The target was an HD-GYP domain-containing protein from Bacillaceae, and the sequence used may represent a single domain of it. Its site was a stretch of helical surface bordered by loops, and the binder was a nanobody of 125 residues. Every structure and every effect on binding described here was predicted by computation, and none was measured.

Target sequence: MYFTIYCFTLFSNIENNGILDCVLYHHERFDGRGYPNQLKGNDIPLSARIIAIVDSYDAMTSKRLYRNEFTKEEALNEIKKHKGTQFDPEIAEVFINIIGEELTFH

Starting nanobody, numbered sequentially along the chain and not by an antibody scheme: QVQLVESGGGSVQAGGSLRLSCAASGSISTFDTLGWFRQAPGKEREGVAALLTETGATYYANSVKGRFTVSLDNAKNTVYLQMNSLKPEDTALYYCAAFRDYYDDDDPGGPSVYWGQGTQVTVSA

Structure prediction before any mutation:
């Protein structure tokens, strides 16, 4: 499962509740309309805010039986559209810049 | 539809132990993550422990690490929380939760987390 690998890879050096928070809260939305606790904004643990973006990108760019996968550019545009609602706008911008740099160099 | 029912709560003195159970009416192993949360009066509900059903991996809040153990019995369709060396600050209503691995808006009508009604744990000094 890529989700667990992402959590471990990104947060193995954060000793507090990092991996637990990622596992439990990555479905929270920055606008407070998520679950399980309807946490809003920075009340969402940092690890969960990061993984929400990574996991959504992975889901959009993965092959599906019922739809074509998004291109990397299409997936980044979807993430950009949801800055400040589904996703932390600052972290989303960093993610978009990182992935956009990969597309430029290849 | 899955229903979760917690049991095993009660009152104990500090240093004591309790074992919480969360029995599911449906197949609990179809969920991706099983979790325990707790809510003390006047506080937000906080995560305590999680178990990933695929791998059996477990994760704990720092406040309970080394004292609490989460486990799953698939045959009994039940998740447990063994709580040792209990402290007064562990006093809370304890909930179990089951999470489906379902991202974005692909299933807007179905619940992505199921909750029990909670079982009270009270630890006296």
């Amino acid at each position: 499962m890529y989700f667990t690998i992402y959590c471990f890879t990104l947060f193995s050096n954060i000793e507090n509740n990092g991996i637990l928070d990622c596992v439990l809260y990555h479905h929270e939305r920055f606008d407070g309309r998520g679950y399980p606790n309807q946490l809003k904004g920075n009340d969402i643990p940092l690890s969960a805010r990061i993984i929400a973006i990574v996991d959504s990108y992975d889901a959009m760019t993965s092959k599906r039986l019922y739809r074509n996968e998004f291109t990397k550019e299409e997936a980044l545009n979807e993430i950009k559209k949801h800055k400040g609602t589904q996703f932390d706008p600052e972290i989303a911008e960093v993610f978009i810049n990182i992935i956009g740099e990969e597309l430029t160099f290849h | 539809q899955v229903q979760l029912v917690e049991s095993g709560g009660g009152s104990v003195q500090a240093g004591g132990s309790l074992r919480l159970s969360c029995a599911a009416s449906g197949s609990i192993s179809t969920f991706d993550t099983l979790g325990w949360f707790r809510q003390a009066p006047g506080k937000e509900r906080e995560g305590v422990a999680a178990l990933l059903t695929e791998t059996g991996a477990t994760y704990y809040a720092n406040s309970v690490k080394g004292r609490f153990t989460v486990s799953l019995d698939n045959a009994k369709n039940t998740v447990y929380l063994q709580m040792n060396s209990l402290k007064p600050e562990d006093t809370a209503l304890y909930y179990c939760a089951a999470f489906r691995d379902y991202y974005d808006d692909d299933d807007p009508g179905g619940p992505s987390v199921y909750w029990g009604q909670g079982t009270q744990v009270t630890v006296s000094a």

In the starting model, the binder's T33, A50, L52 and Y59 lay against a nonpolar surface formed by the target's T4, I19, L20, V23 and L24. Framework residues F37 and W115, with F99, S112 and V113 of CDR3, gathered around the target's L24, Y25, Y35 and P36. The binder's R45, G47 and N62 supplied hydrogen bonds. Each trial made one substitution in the incumbent, the best design up to that point.

The first trial changed G to F at position 35, in the binder's CDR1, and the model estimated that this greatly diminished binding. The glycine had made no lasting contact with the target, and the variant could not be placed on it with confidence. A phenyl ring needs room where glycine needs almost none, so crowding was a plausible cause.

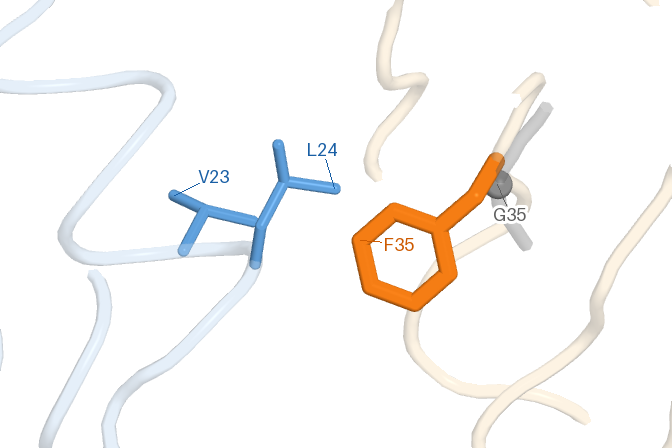
G to F at binder position 35 near target V23 and L24, with the old side chain in gray, the new one in orange and target residues in blue. These views use one predicted model apiece and draw its polar contacts as dashes; the text counts only contacts that most of the models share.

Per the model, G to K at the same position probably lowered affinity sharply. Again there was no reliable bound arrangement. Since a flexible, charged chain fared as poorly as a rigid, nonpolar ring, the likely common cause was size. A residue can matter for the space it leaves empty.

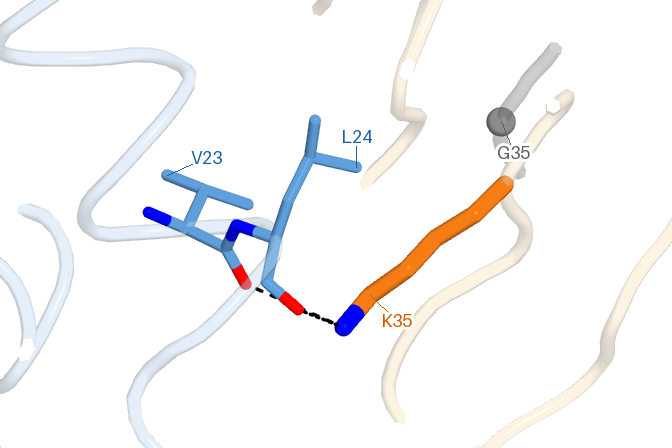
G to K at binder position 35, with target V23 and L24.

Trial 3, A to L at position 50 in CDR2, was predicted to bind far more weakly than the incumbent. The alanine's methyl group had rested against the target's L24, whereas the leucine variant found no convincing fit. Leucine suits a nonpolar neighbor chemically, which suggested that the gap was too narrow for it.

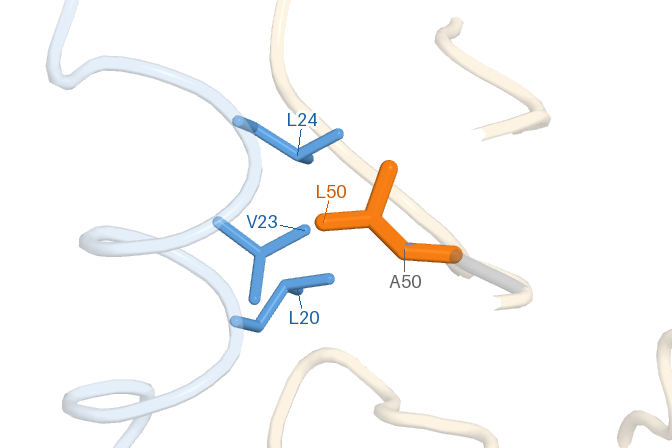
A to L at binder position 50, with the variant laid onto the earlier design's pose beside target L20, V23 and L24.

With Y to R at position 59, also in CDR2, the binder's modelled hold on the target loosened drastically. The tyrosine had covered the target's I19, L20 and V23, and with arginine the complex became uncertain. Those hydrocarbon side chains offer nothing to compensate a charged group for the water it gives up, a probable source of the loss.

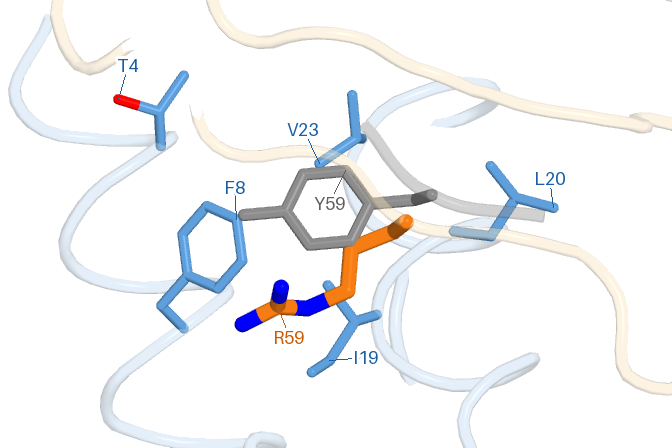
Y to R at binder position 59, with target T4, F8, I19, L20 and V23.

In trial 5, the model estimated that Y to I at position 103, in CDR3, left binding essentially unchanged. The tyrosine had leaned on the target's H27 and D55. Isoleucine kept no consistent contact and the binder shifted its pose, so the ring's contacts appeared to be dispensable.

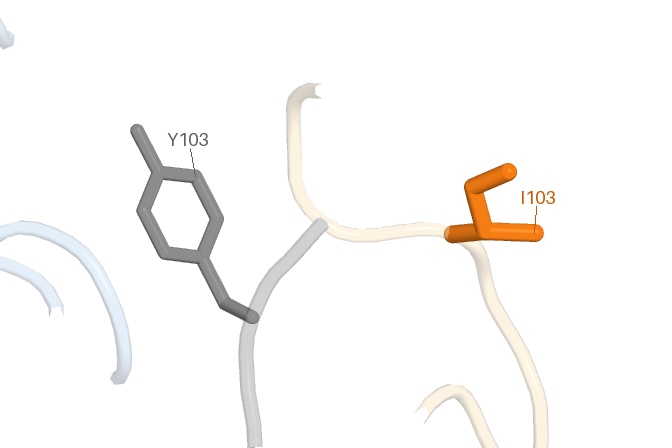
Y to I at binder position 103, with the old binder laid onto the new pose and no target residue close enough to be drawn.

Y to F at position 103 probably did not alter affinity either, according to the model. Without its hydroxyl, the ring left the target's H27 and D55 and settled against target S56 and A59. The exchange of partners at no evident cost suggested a loosely held part of the interface.

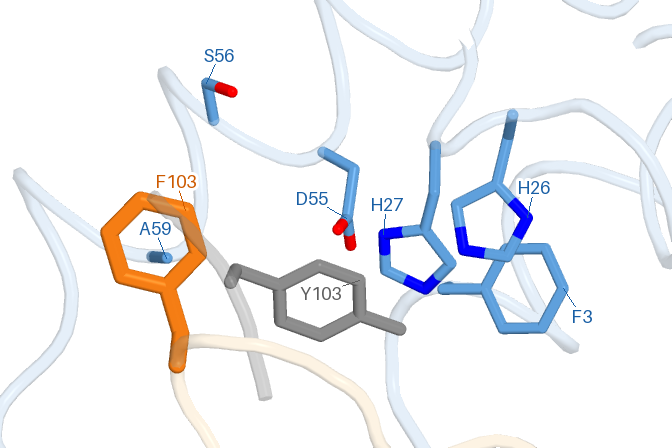
Y to F at binder position 103, with target F3, H26, H27, D55, S56 and A59.

Trial 7 changed V to A at position 113, in CDR3, and predicted binding was weaker than the incumbent's. Alanine still reached the target's Y35, as valine had, but the binder's S112 lost its contact with Y35 and its F99 lost contact with target L24. The branched side chain may have braced the surrounding loop as well as touching the target.

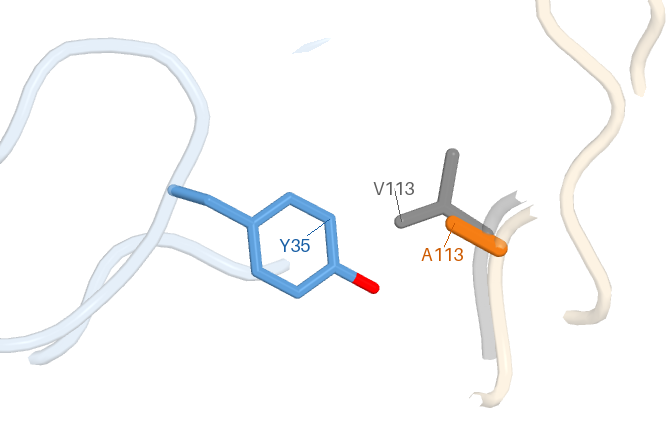
V to A at binder position 113, with the old binder laid onto the new pose beside target Y35.

With Y to L at position 59, the computed hold on the target tightened. Leucine kept the tyrosine's contacts with the target's I19, L20 and V23 and added target F8. The binder's L52 also gained F8, while its A50 eased away from target L24. A compact, wholly nonpolar side chain seemed to nest in this patch better than a flat ring bearing a hydroxyl. The variant became the incumbent, and L59 was carried forward.

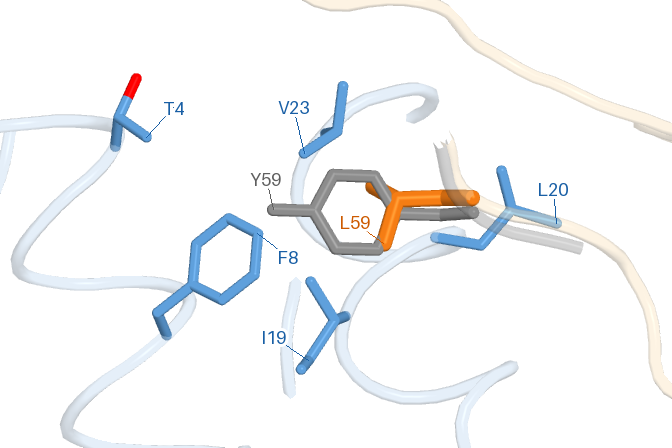
Y to L at binder position 59, with target T4, F8, I19, L20 and V23.

In trial 9, the model estimated that A to Y at position 50 severely diminished binding. In the new incumbent the alanine only grazed the target's L20, V23 and L24, yet tyrosine left the binder without a dependable pose. Taken with the leucine result, this implied that light contact here did not mean there was space for a large side chain.

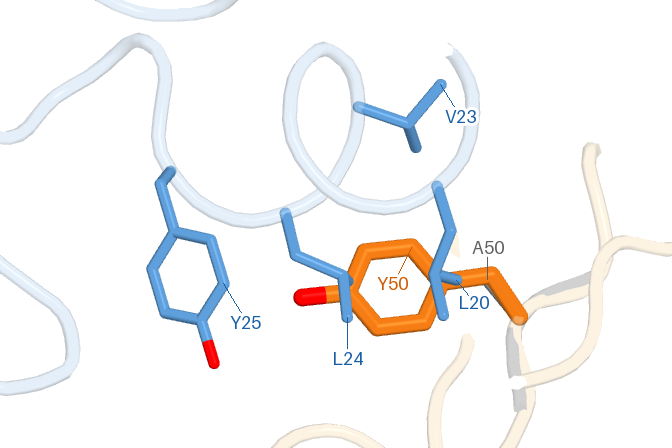
A to Y at binder position 50, with the variant laid onto the earlier design's pose beside target L20, V23, L24 and Y25.

Per the model, E to T at position 54, in CDR2, probably had no real effect on affinity. The glutamate had touched the target's M1, and the shorter threonine had no regular partner. A contact with the end of a chain, often a mobile region, may have been worth little.

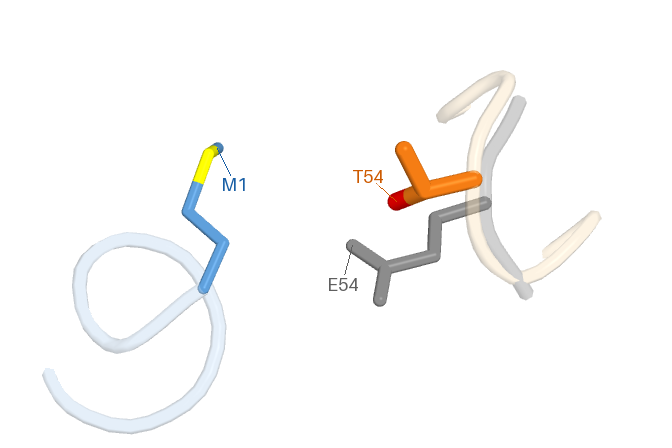
E to T at binder position 54, with target M1.

Trial 11 made Y to F at position 103 in the design carrying L59, and the predicted binding was equivalent to the incumbent's. Here the tyrosine merely brushed the target's Y66, and phenylalanine made no persistent contact. Elsewhere a salt bridge appeared between binder D106 and target R67, without evident benefit. Y103 was retained.

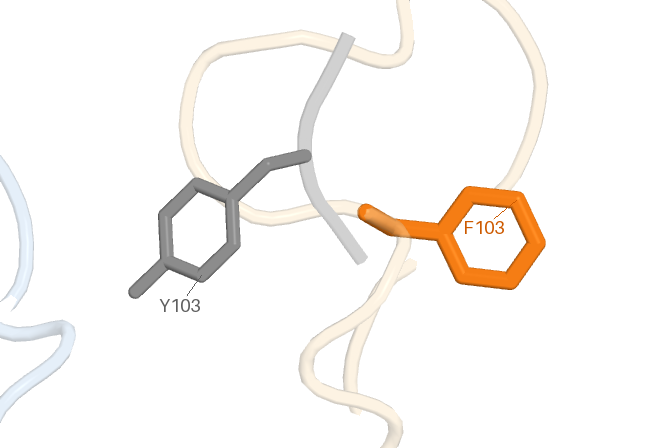
Y to F at binder position 103, with the old binder laid onto the new pose and no target residue near enough to be shown.

With L to M at position 52, in CDR2, the modelled hold was about the same. Leucine had lain against the target's F8 and V23, while methionine kept V23 and traded F8 for T4. The two side chains are nonpolar and similar in volume, and either apparently served this edge of the patch.

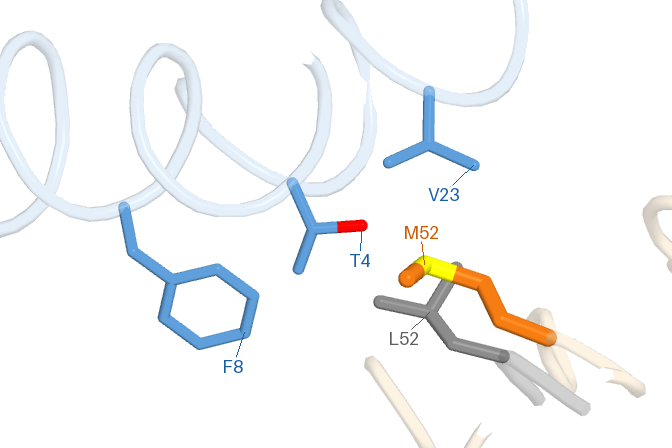
L to M at binder position 52, with target T4, F8 and V23.

In trial 13, the model estimated that D to R at position 107, in CDR3, made little difference to binding. The aspartate had not engaged the target, and arginine only skimmed target Y66, although the binder's L52 picked up target T4. Such indifference to a reversal of charge was consistent with a position facing mostly solvent.

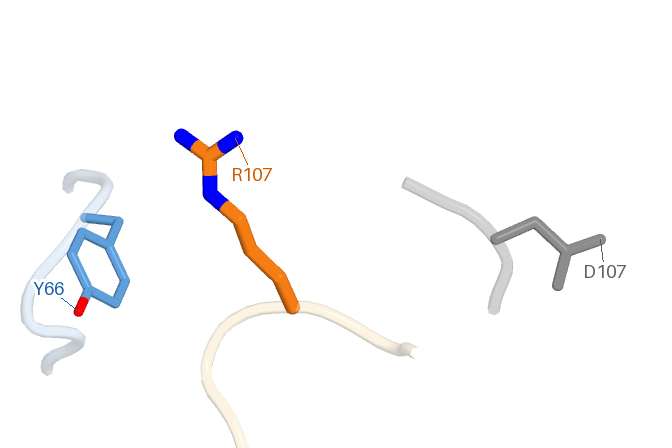
D to R at binder position 107, with the old binder laid onto the new pose beside target Y66.

According to the model, Y to E at position 102, in CDR3, probably boosted affinity. The tyrosine had no stable partner on the target, whereas glutamate lay against target H27 and formed a hydrogen bond with it. A carboxylate is a good acceptor for a histidine ring, and this bond may have outweighed the nearby like charge of target D55. Binder T33 and E54 lost their respective contacts with target V23 and M1. The variant became the incumbent, carrying E102 forward with L59.

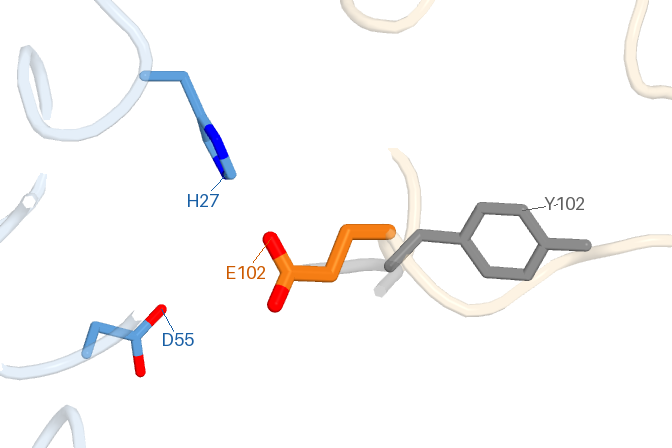
Y to E at binder position 102, with target H27 and D55.

Trial 15, S to M at position 112 in CDR3, was computed to be on a par with the incumbent. Serine and methionine both rested on the target's Y35. The longer side chain found no additional partner, which may explain why its extra nonpolar surface brought no gain.

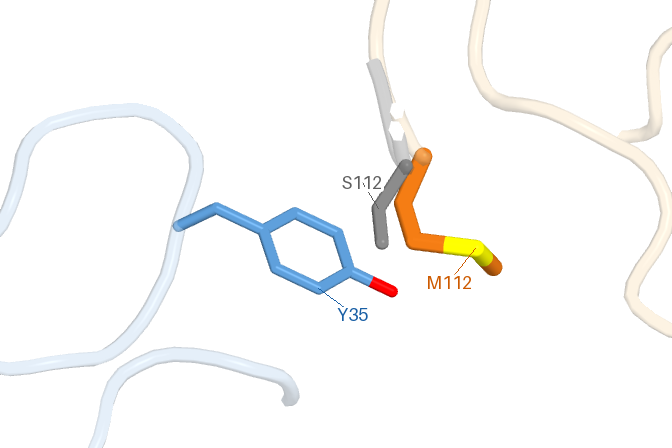
S to M at binder position 112, with target Y35.

With L to Q at position 59, the predicted hold loosened. Glutamine retained the target's F8, I19 and L20 but lost V23, and the return of binder T33 to V23 and binder A50 to L24 did not compensate. Glutamine is close to leucine in size, so its polar amide was the likely liability. The results with tyrosine, arginine and glutamine all fitted a preference for plain hydrocarbon here.

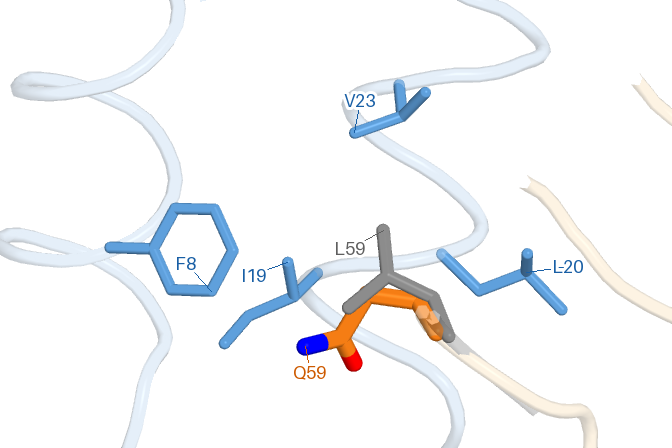
L to Q at binder position 59, with target F8, I19, L20 and V23.

In trial 17, the model estimated that A to V at position 57, in CDR2, did not appreciably change binding. Alanine had scarcely reached the target's F8, while valine sat firmly against it. The contacts did not explain why the fuller packing brought no advantage.

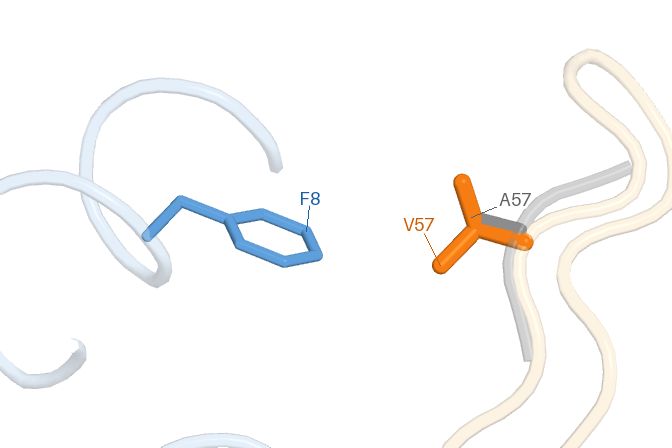
A to V at binder position 57, with target F8.

The best design overall therefore carried two substitutions, Y to L at position 59 and Y to E at position 102. It was predicted to bind far better than the starting nanobody, though its modelled interface was only moderately confident.

Final sequence: QVQLVESGGGSVQAGGSLRLSCAASGSISTFDTLGWFRQAPGKEREGVAALLTETGATLYANSVKGRFTVSLDNAKNTVYLQMNSLKPEDTALYYCAAFRDEYDDDDPGGPSVYWGQGTQVTVSA

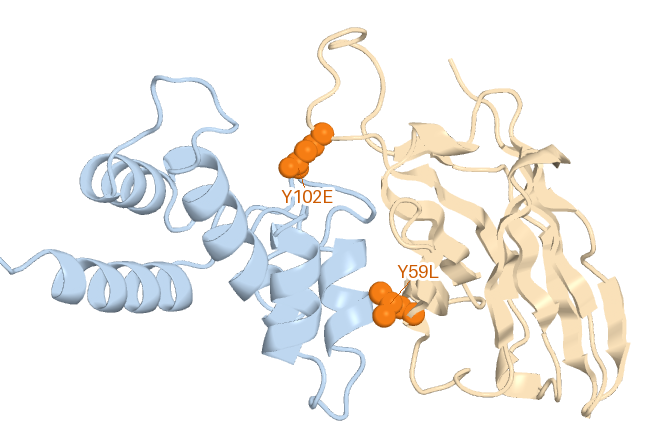
The whole final complex, with the target in pale blue, the binder in pale orange and the side chains that differ from the start as orange spheres.

Against this target, the predictions favored nonpolar cover for its F8, I19, L20 and V23, with leucine at binder position 59 and leucine or methionine at 52. They also favored glutamate at 102 as a hydrogen-bond partner for target H27, and valine over alanine at 113, beside target Y35 and P36. The binder's F37, F99 and W115 packed around target P36, and its R45, G47 and N62 made hydrogen bonds to target N37, Y25 and the E15 to N17 loop, respectively, but these positions were never varied. Positions 54, 57, 103, 107 and 112 tolerated the substitutions tried without predicted gain. The changes to avoid, by these predictions, were bulky residues in place of G35 or A50, a charged or polar side chain at 59, and trimming of V113.